Mutating a nanobody against a bacterial fatty acid kinase subunit A-like protein

The starting design is a 124-residue nanobody: QVQLVESGGGLVQAGGSLRLSCAASGFIGSIQFVAWFRRAPGKEREFVAAIHWNEDFTFYTDSVKGRFTISRDHAKNTVSLQMNSLRPEDTAVYYCAASTLGYLSLKPEKYDYWGQGTRVTVSA

Its target is a bacterial fatty acid kinase subunit A-like middle domain-containing protein, possibly just one domain of it: MIEYKFDTQLLIEGKNLSEDDINEYITKNIEGDCLLAVGDEELIKIHFHTNTPWKVVEYCASLGEIYDIVIENMERQANGLKG

This is the structural model for those sequences.
């Protein structure tokens, strides 16, 4: 059973980005699992499984320019459907 | 209260393969991520690969993508690193580490538990 349906991935391009701040914020404020936020102060890659991907997109957009945004429904994919 | 024991290191020629194993024991219910780090002579520990303890989620450093595969076996409480197409620059002591954090990190200081390491030597 998939607890968090959406595989949410994106890049953040910005200035003074902090992996630790981003990981801490998402862990505290957005329910999910399989969180990865990794990169440097100018470019960070995000991966997160969540039922509220719009919260991830909104937060990350507040930090910089976001792109390569991919959100896929893993529950649909597990049933042989397009996510 | 978590113990990690690595095995599978040894001497191998370039182009060869090795499979490392990390056995976890103790209070393993708190583990969220298991990672492999390595330390080449004269260098700091660097991240190699990580796997989520429960979910199908892995991450690899660029230099090992396509050559190394991390996997886990819950029945044996082990995490393995299959290393193919080995190169002399892969020579290092390989460490298994476990984290209780809710996110995957590439930083050694974010891992709470460490094994003692297993030596891998890749000869030309």
């Amino acid at each position: 059973m998939i607890e968090y349906k959406f595989d949410t991935q994106l890049l953040i391009e910005g200035k003074n980005l902090s992996e630790d701040d981003i990981n801490e914020y998402i862990t505290k404020n957005i329910e999910g699992d399989c969180l990865l936020a990794v990169g440097d102060e100018e470019l960070i890659k995000i991966h997160f499984h969540t039922n509220t991907p719009w919260k991830v997109v909104e937060y990350c957009a507040s930090l910089g320019e976001i792109y390569d945004i991919v959100i896929e429904n893993m529950e649909r994919q597990a049933n042989g459907l397009k996510g | 209260q978590v113990q990690l024991v690595e095995s599978g290191g040894g001497l191998v020629q370039a182009g060869g393969s090795l499979r490392l194993s990390c056995a976890a024991s103790g209070f393993i219910g708190s583990i969220q991520f298991v990672a492999w780090f390595r330390r080449a002579p004269g260098k700091e520990r660097e991240f190699v690969a990580a796997i989520h303890w429960n979910e199908d989620f892995t991450f690899y450093t660029d230099s090992v993508k396509g050559r190394f595969t991390i996997s886990r076996d819950h029945a044996k409480n082990t995490v393995s690193l299959q290393m193919n197409s080995l190169r002399p620059e892969d020579t290092a002591v390989y460490y298994c580490a476990a984290s209780t954090l809710g996110y995957l990190s590439l930083k050694p200081e974010k891992y709470d538990y460490w094994g003692q390491g297993t030596r891998v030597t890749v000869s030309a």

Numbering runs sequentially along each chain, without an antibody scheme, and residues belong to the binder unless marked as the target's. All structures and changes in binding described here are computed predictions, with no measurement behind them.

The nanobody sits on the target through two loops. In CDR2, His52, Glu55 and Phe57 gather around target Cys34, with Glu55 also near target Asp33. Phe57 reaches target Leu36 and His47, and Phe59 shares that leucine. In CDR3, Tyr103 lies against target Asn23 and Leu35. Leu104 forms a backbone-to-backbone hydrogen bond with target Leu35 and touches target Leu36, while Leu106 rests on target Val38. Lys107 makes salt bridges with target Glu19 and Asp20, and Lys110 pairs with the same aspartate.

Each variant is compared with the parent, meaning the best design so far.

1. Q: What does H52K do in CDR2? A: The score is essentially unchanged, and the parent stays. Lysine keeps the histidine's contact with target Cys34 and adds a salt bridge to target Asp33. The cost of desolvating and ordering a flexible, charged side chain may cancel the benefit.

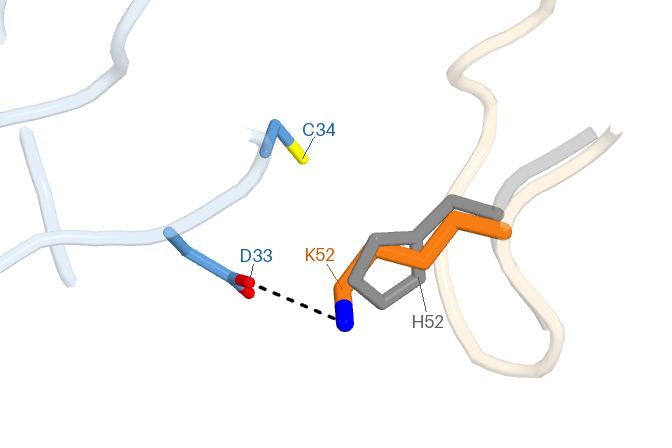
H52K is shown with the old side chain in gray, the new one in orange, and target Asp33 and Cys34 in blue. In every panel, a dashed line is a polar contact in that particular model; the text counts only contacts that most of the models share.

2. Q: How do F33L in CDR1 and F59N in CDR2 fare together? A: The variant is inferior by the score. Phe33 grazes target Cys34 and Leu35, whereas Leu33 has no consistent contact. Asn59 still meets target Leu36, though a polar amide probably suits it less than a ring does. Nearby, Glu55 and Phe57 gain contacts while His52 loses target Cys34. Neither mutation can be blamed alone.

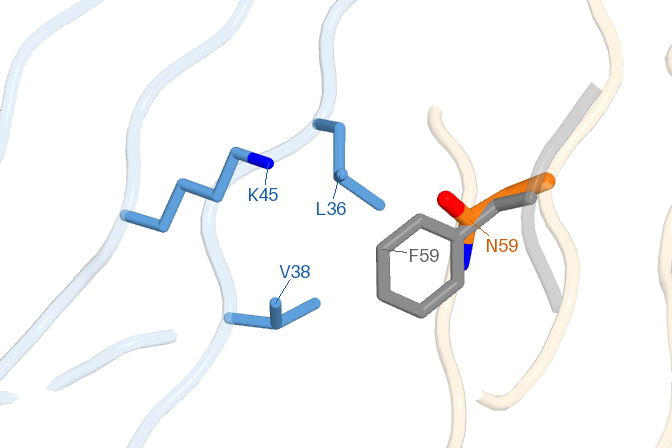
F59N is shown with target Leu36, Val38 and Lys45.

3. Q: What follows from Y103T in CDR3? A: The modelled interaction gets far weaker. Tyrosine lies across target Asn23 and Leu35, but with threonine the nanobody cannot be placed reliably. A short, branched side chain probably cannot cover this surface between helix and loop.

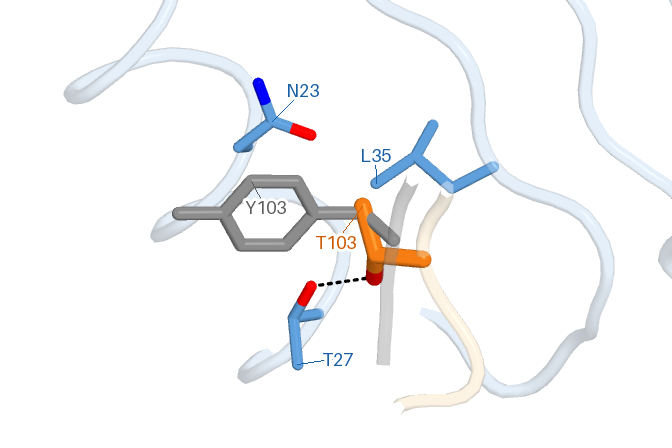
Y103T is shown with target Asn23, Thr27 and Leu35.

4. Q: And G102S, one position earlier? A: It scores about level with the parent and is not kept. Glycine brushes target Leu35, and serine only skims target Thr27 and Leu35, apparently adding too little to matter.

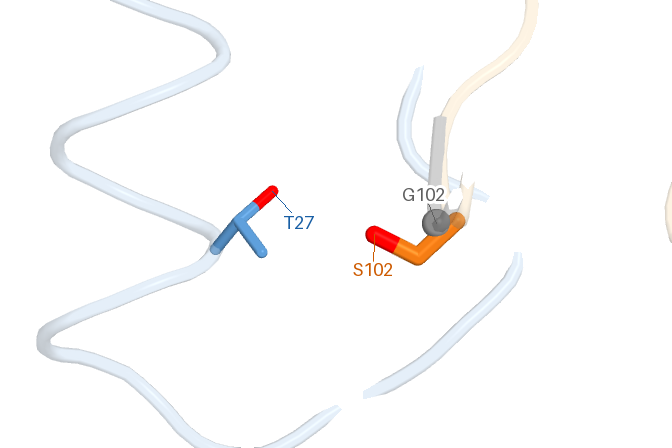
G102S is shown beside target Thr27.

5. Q: What happens when CDR3 takes both K107R and K110M? A: The modelled interaction weakens. Arg107 keeps the salt bridge to target Asp20 but loses the one to target Glu19. Uncharged Met110 gives up its bridge to target Asp20 and hardly reaches it. Reduced charge pairing with this acidic helix is a likely cause, though each mutation's share is unknown.

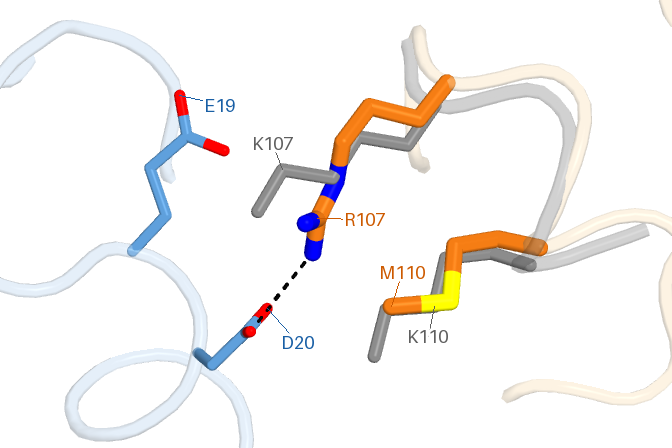
K107R and K110M are shown with target Glu19 and Asp20.

6. Q: How does K110Y compare? A: By the score, it is inferior. A hydrogen bond to target Asp20 replaces the salt bridge, which suggests that this carboxylate prefers a positive partner to a neutral donor.

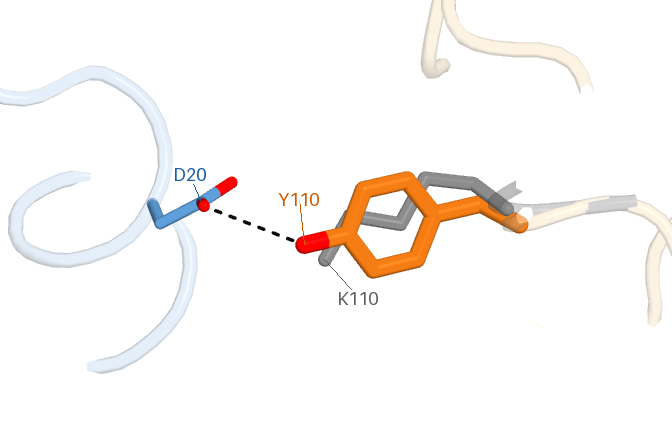
K110Y is shown beside target Asp20.

7. Q: What is the effect of F57Q in CDR2? A: This variant is far inferior by the score. The parent's ring contacts target Cys34, Leu36 and His47, while the glutamine variant settles into no trustworthy arrangement. A flexible amide seems a poor match for this largely nonpolar patch.

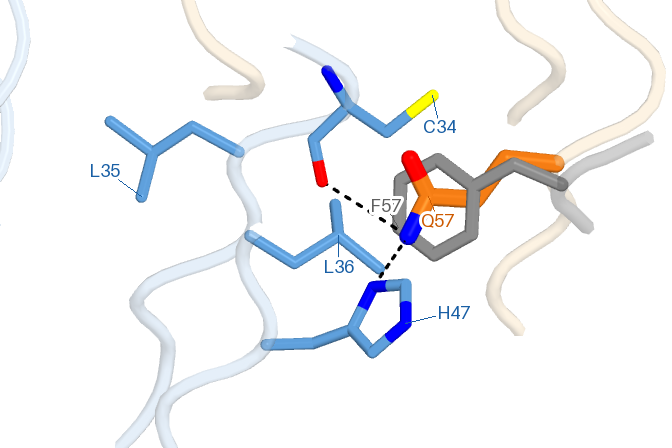
F57Q is shown with target Cys34, Leu35, Leu36 and His47.

8. Q: What about F57M at the same site? A: The modelled interaction gets weaker. Methionine holds on to target Cys34 and Leu36 but misses target His47. Hydrophobicity appears to do part of the job, with a ring needed to engage the histidine as well.

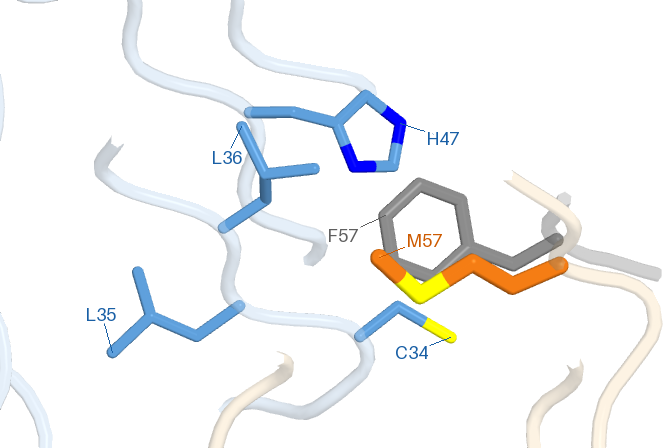
F57M is shown with target Cys34, Leu35, Leu36 and His47.

9. Q: What does E55R do in CDR2? A: The modelled interaction gets stronger, and this variant becomes the parent. Glutamate places a negative charge near target Asp33. Arginine instead forms salt bridges with target Asp33 and Glu3 while still resting on target Cys34, so repulsion plausibly gives way to attraction.

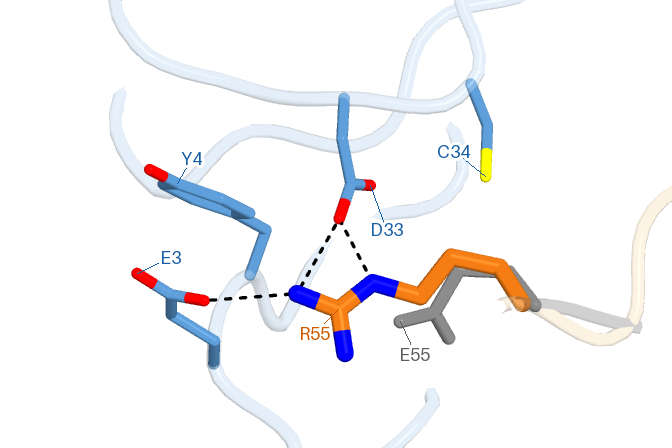
E55R is shown with target Glu3, Tyr4, Asp33 and Cys34.

10. Q: How does R55A fare against this parent? A: It is inferior by the score, so Arg55 stays. Alanine loses both salt bridges and only grazes target Cys34. Since alanine also avoids the repulsion, arginine's own contacts evidently contribute.

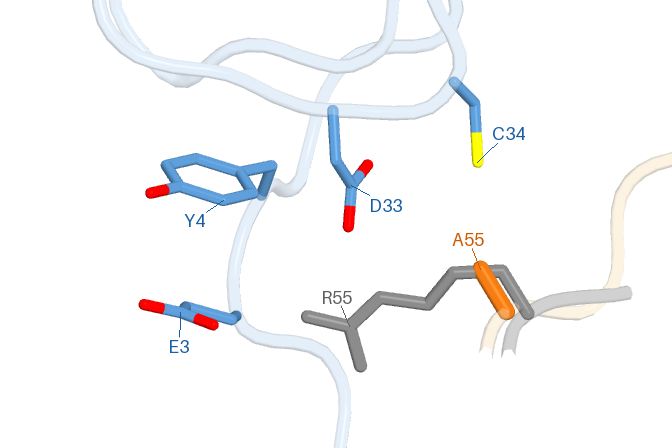
R55A is shown with target Glu3, Tyr4, Asp33 and Cys34.

11. Q: What follows from G102R in CDR3? A: The variant is superior by the score, and Arg102 joins Arg55 in the parent. Glycine only skims target Thr27 and Leu35, whereas arginine hydrogen-bonds to the backbone of target Gly32. Its length may let it reach a partner that serine cannot.

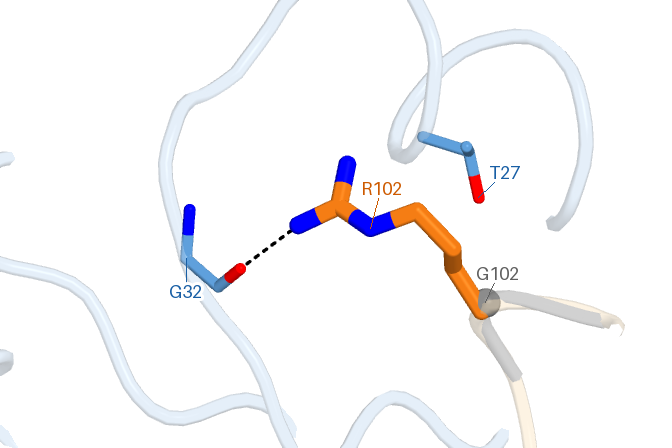
G102R is shown with target Thr27 and Gly32.

12. Q: What happens with F33Y in CDR1 plus F57W in CDR2? A: The modelled interaction strengthens, and both mutations are carried forward. In the parent, Phe57 touches target Cys34 and His47. Trp57 keeps both, covers target Leu36 and adds a hydrogen bond to target His47, as an indole can both pack and donate. Position 33 stays peripheral, with tyrosine brushing target Asp33 and Cys34 as well as Leu35. The contacts point toward tryptophan, but no variant separates the two mutations.

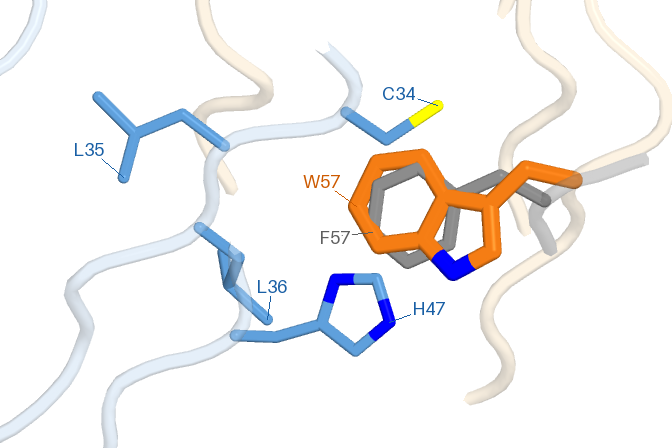
F57W is shown with target Cys34, Leu35, Leu36 and His47.

13. Q: How does H52F compare in CDR2? A: The score rates it far inferior. In this parent, His52 touches target Asp33 and Cys34 and hydrogen-bonds to the aspartate. Phenylalanine retains only the cysteine contact, probably leaving the carboxylate short of a polar partner. Elsewhere, Trp57 picks up target His49 and Lys107 loses its bridge to target Asp20, hinting at a wider shift.

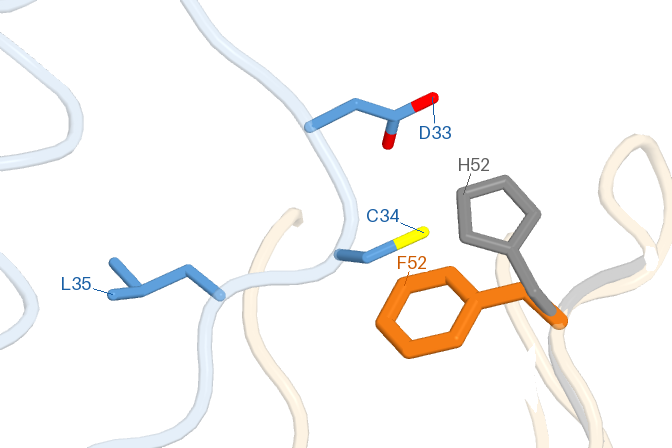
H52F is shown with target Asp33, Cys34 and Leu35.

14. Q: What is the effect of Y103F in CDR3? A: The modelled interaction is weaker. The ring still lies on target Asn23 and Leu35, so local contacts do not explain the hydroxyl's value. Further along, Leu106 loses target Val38, and Lys107 loses its packing against target Glu19 and its bridge to target Asp20. The loop may sit differently.

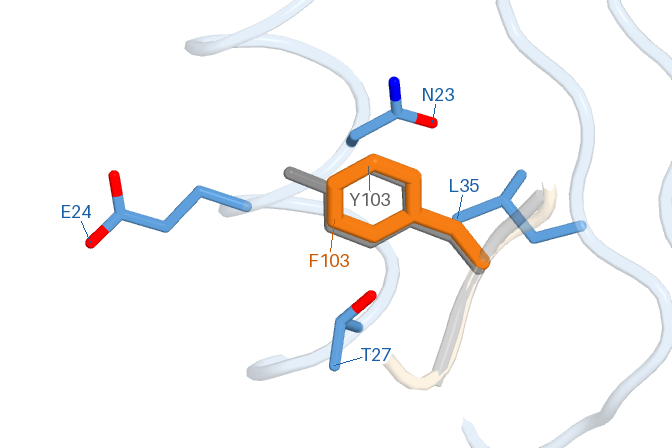
Y103F is shown with target Asn23, Glu24, Thr27 and Leu35.

15. Q: How do H52T and Y103W fare together? A: The pair is inferior by the score. Trp103 keeps the tyrosine's contacts and extends to target Glu24 and Thr27, but Thr52 loses the hydrogen bond to target Asp33 and scarcely reaches target Cys34. Arg55, Trp57 and Lys107 also shed some packing. The losses may outweigh the larger ring's coverage, although Y103W is not tested alone.

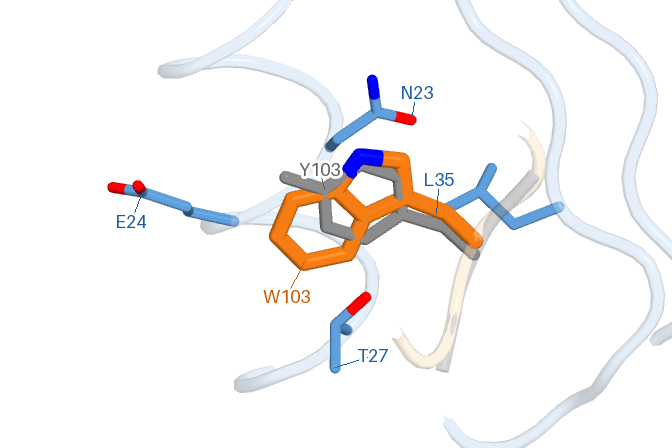
Y103W is shown with target Asn23, Glu24, Thr27 and Leu35.

16. Q: What does R102T do in CDR3? A: The modelled interaction gets much weaker, and Arg102 stays. In this parent, arginine only brushes target Thr27, Gly32 and Leu35, without its earlier hydrogen bond, and threonine brushes just the first. That difference hardly explains so large a drop. The effect may be indirect, since His52 and Arg55 lose their packing against target Cys34, as does Lys107 against target Glu19.

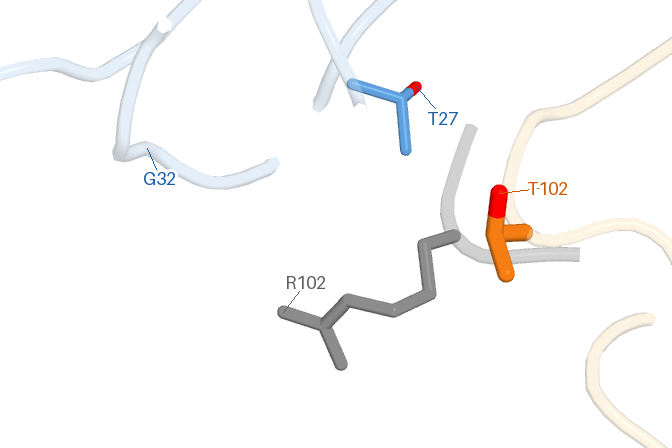
R102T is shown with target Thr27 and Gly32.

The best design overall is variant 12, which carries F33Y, E55R, F57W and G102R. It is far superior to the start by the score, and its interface is predicted with confidence. Its sequence is: QVQLVESGGGLVQAGGSLRLSCAASGFIGSIQYVAWFRRAPGKEREFVAAIHWNRDWTFYTDSVKGRFTISRDHAKNTVSLQMNSLRPEDTAVYYCAASTLRYLSLKPEKYDYWGQGTRVTVSA

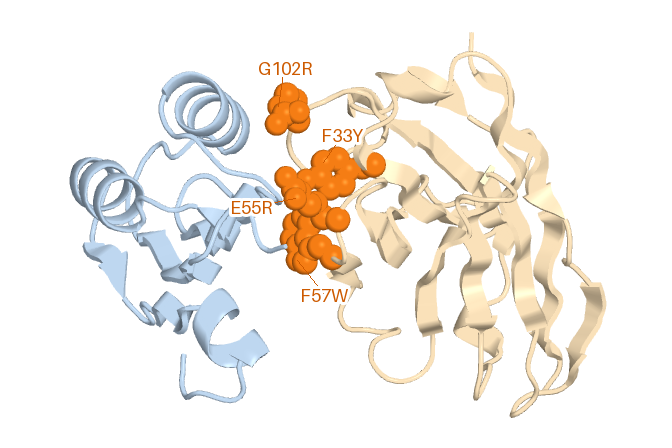
The whole final complex is shown with the target in pale blue, the binder in pale orange, and side chains that differ from the start as orange spheres.

The predictions favor a binder that covers the target's Cys34 to Leu36 stretch with aromatic and nonpolar side chains. Position 57 does best with a ring, especially tryptophan reaching target His47, tested together with Tyr33. Position 103 favors tyrosine. Phe59, Leu104 and Leu106 complete the nonpolar contact, and Leu104 adds a backbone hydrogen bond, though neither leucine is varied.

Around this core, the predictions favor positive or polar partners for the target's acids: Arg55 for target Glu3 and Asp33, His52 for target Asp33, and Lys107 and Lys110 for the helix bearing target Glu19 and Asp20. Arginine is also preferred at 102, for less certain reasons. They disfavor an acid or alanine at 55, neutral replacements at 110, phenylalanine at 52 or 103, threonine at 102, and loss of the ring at 57 or 103.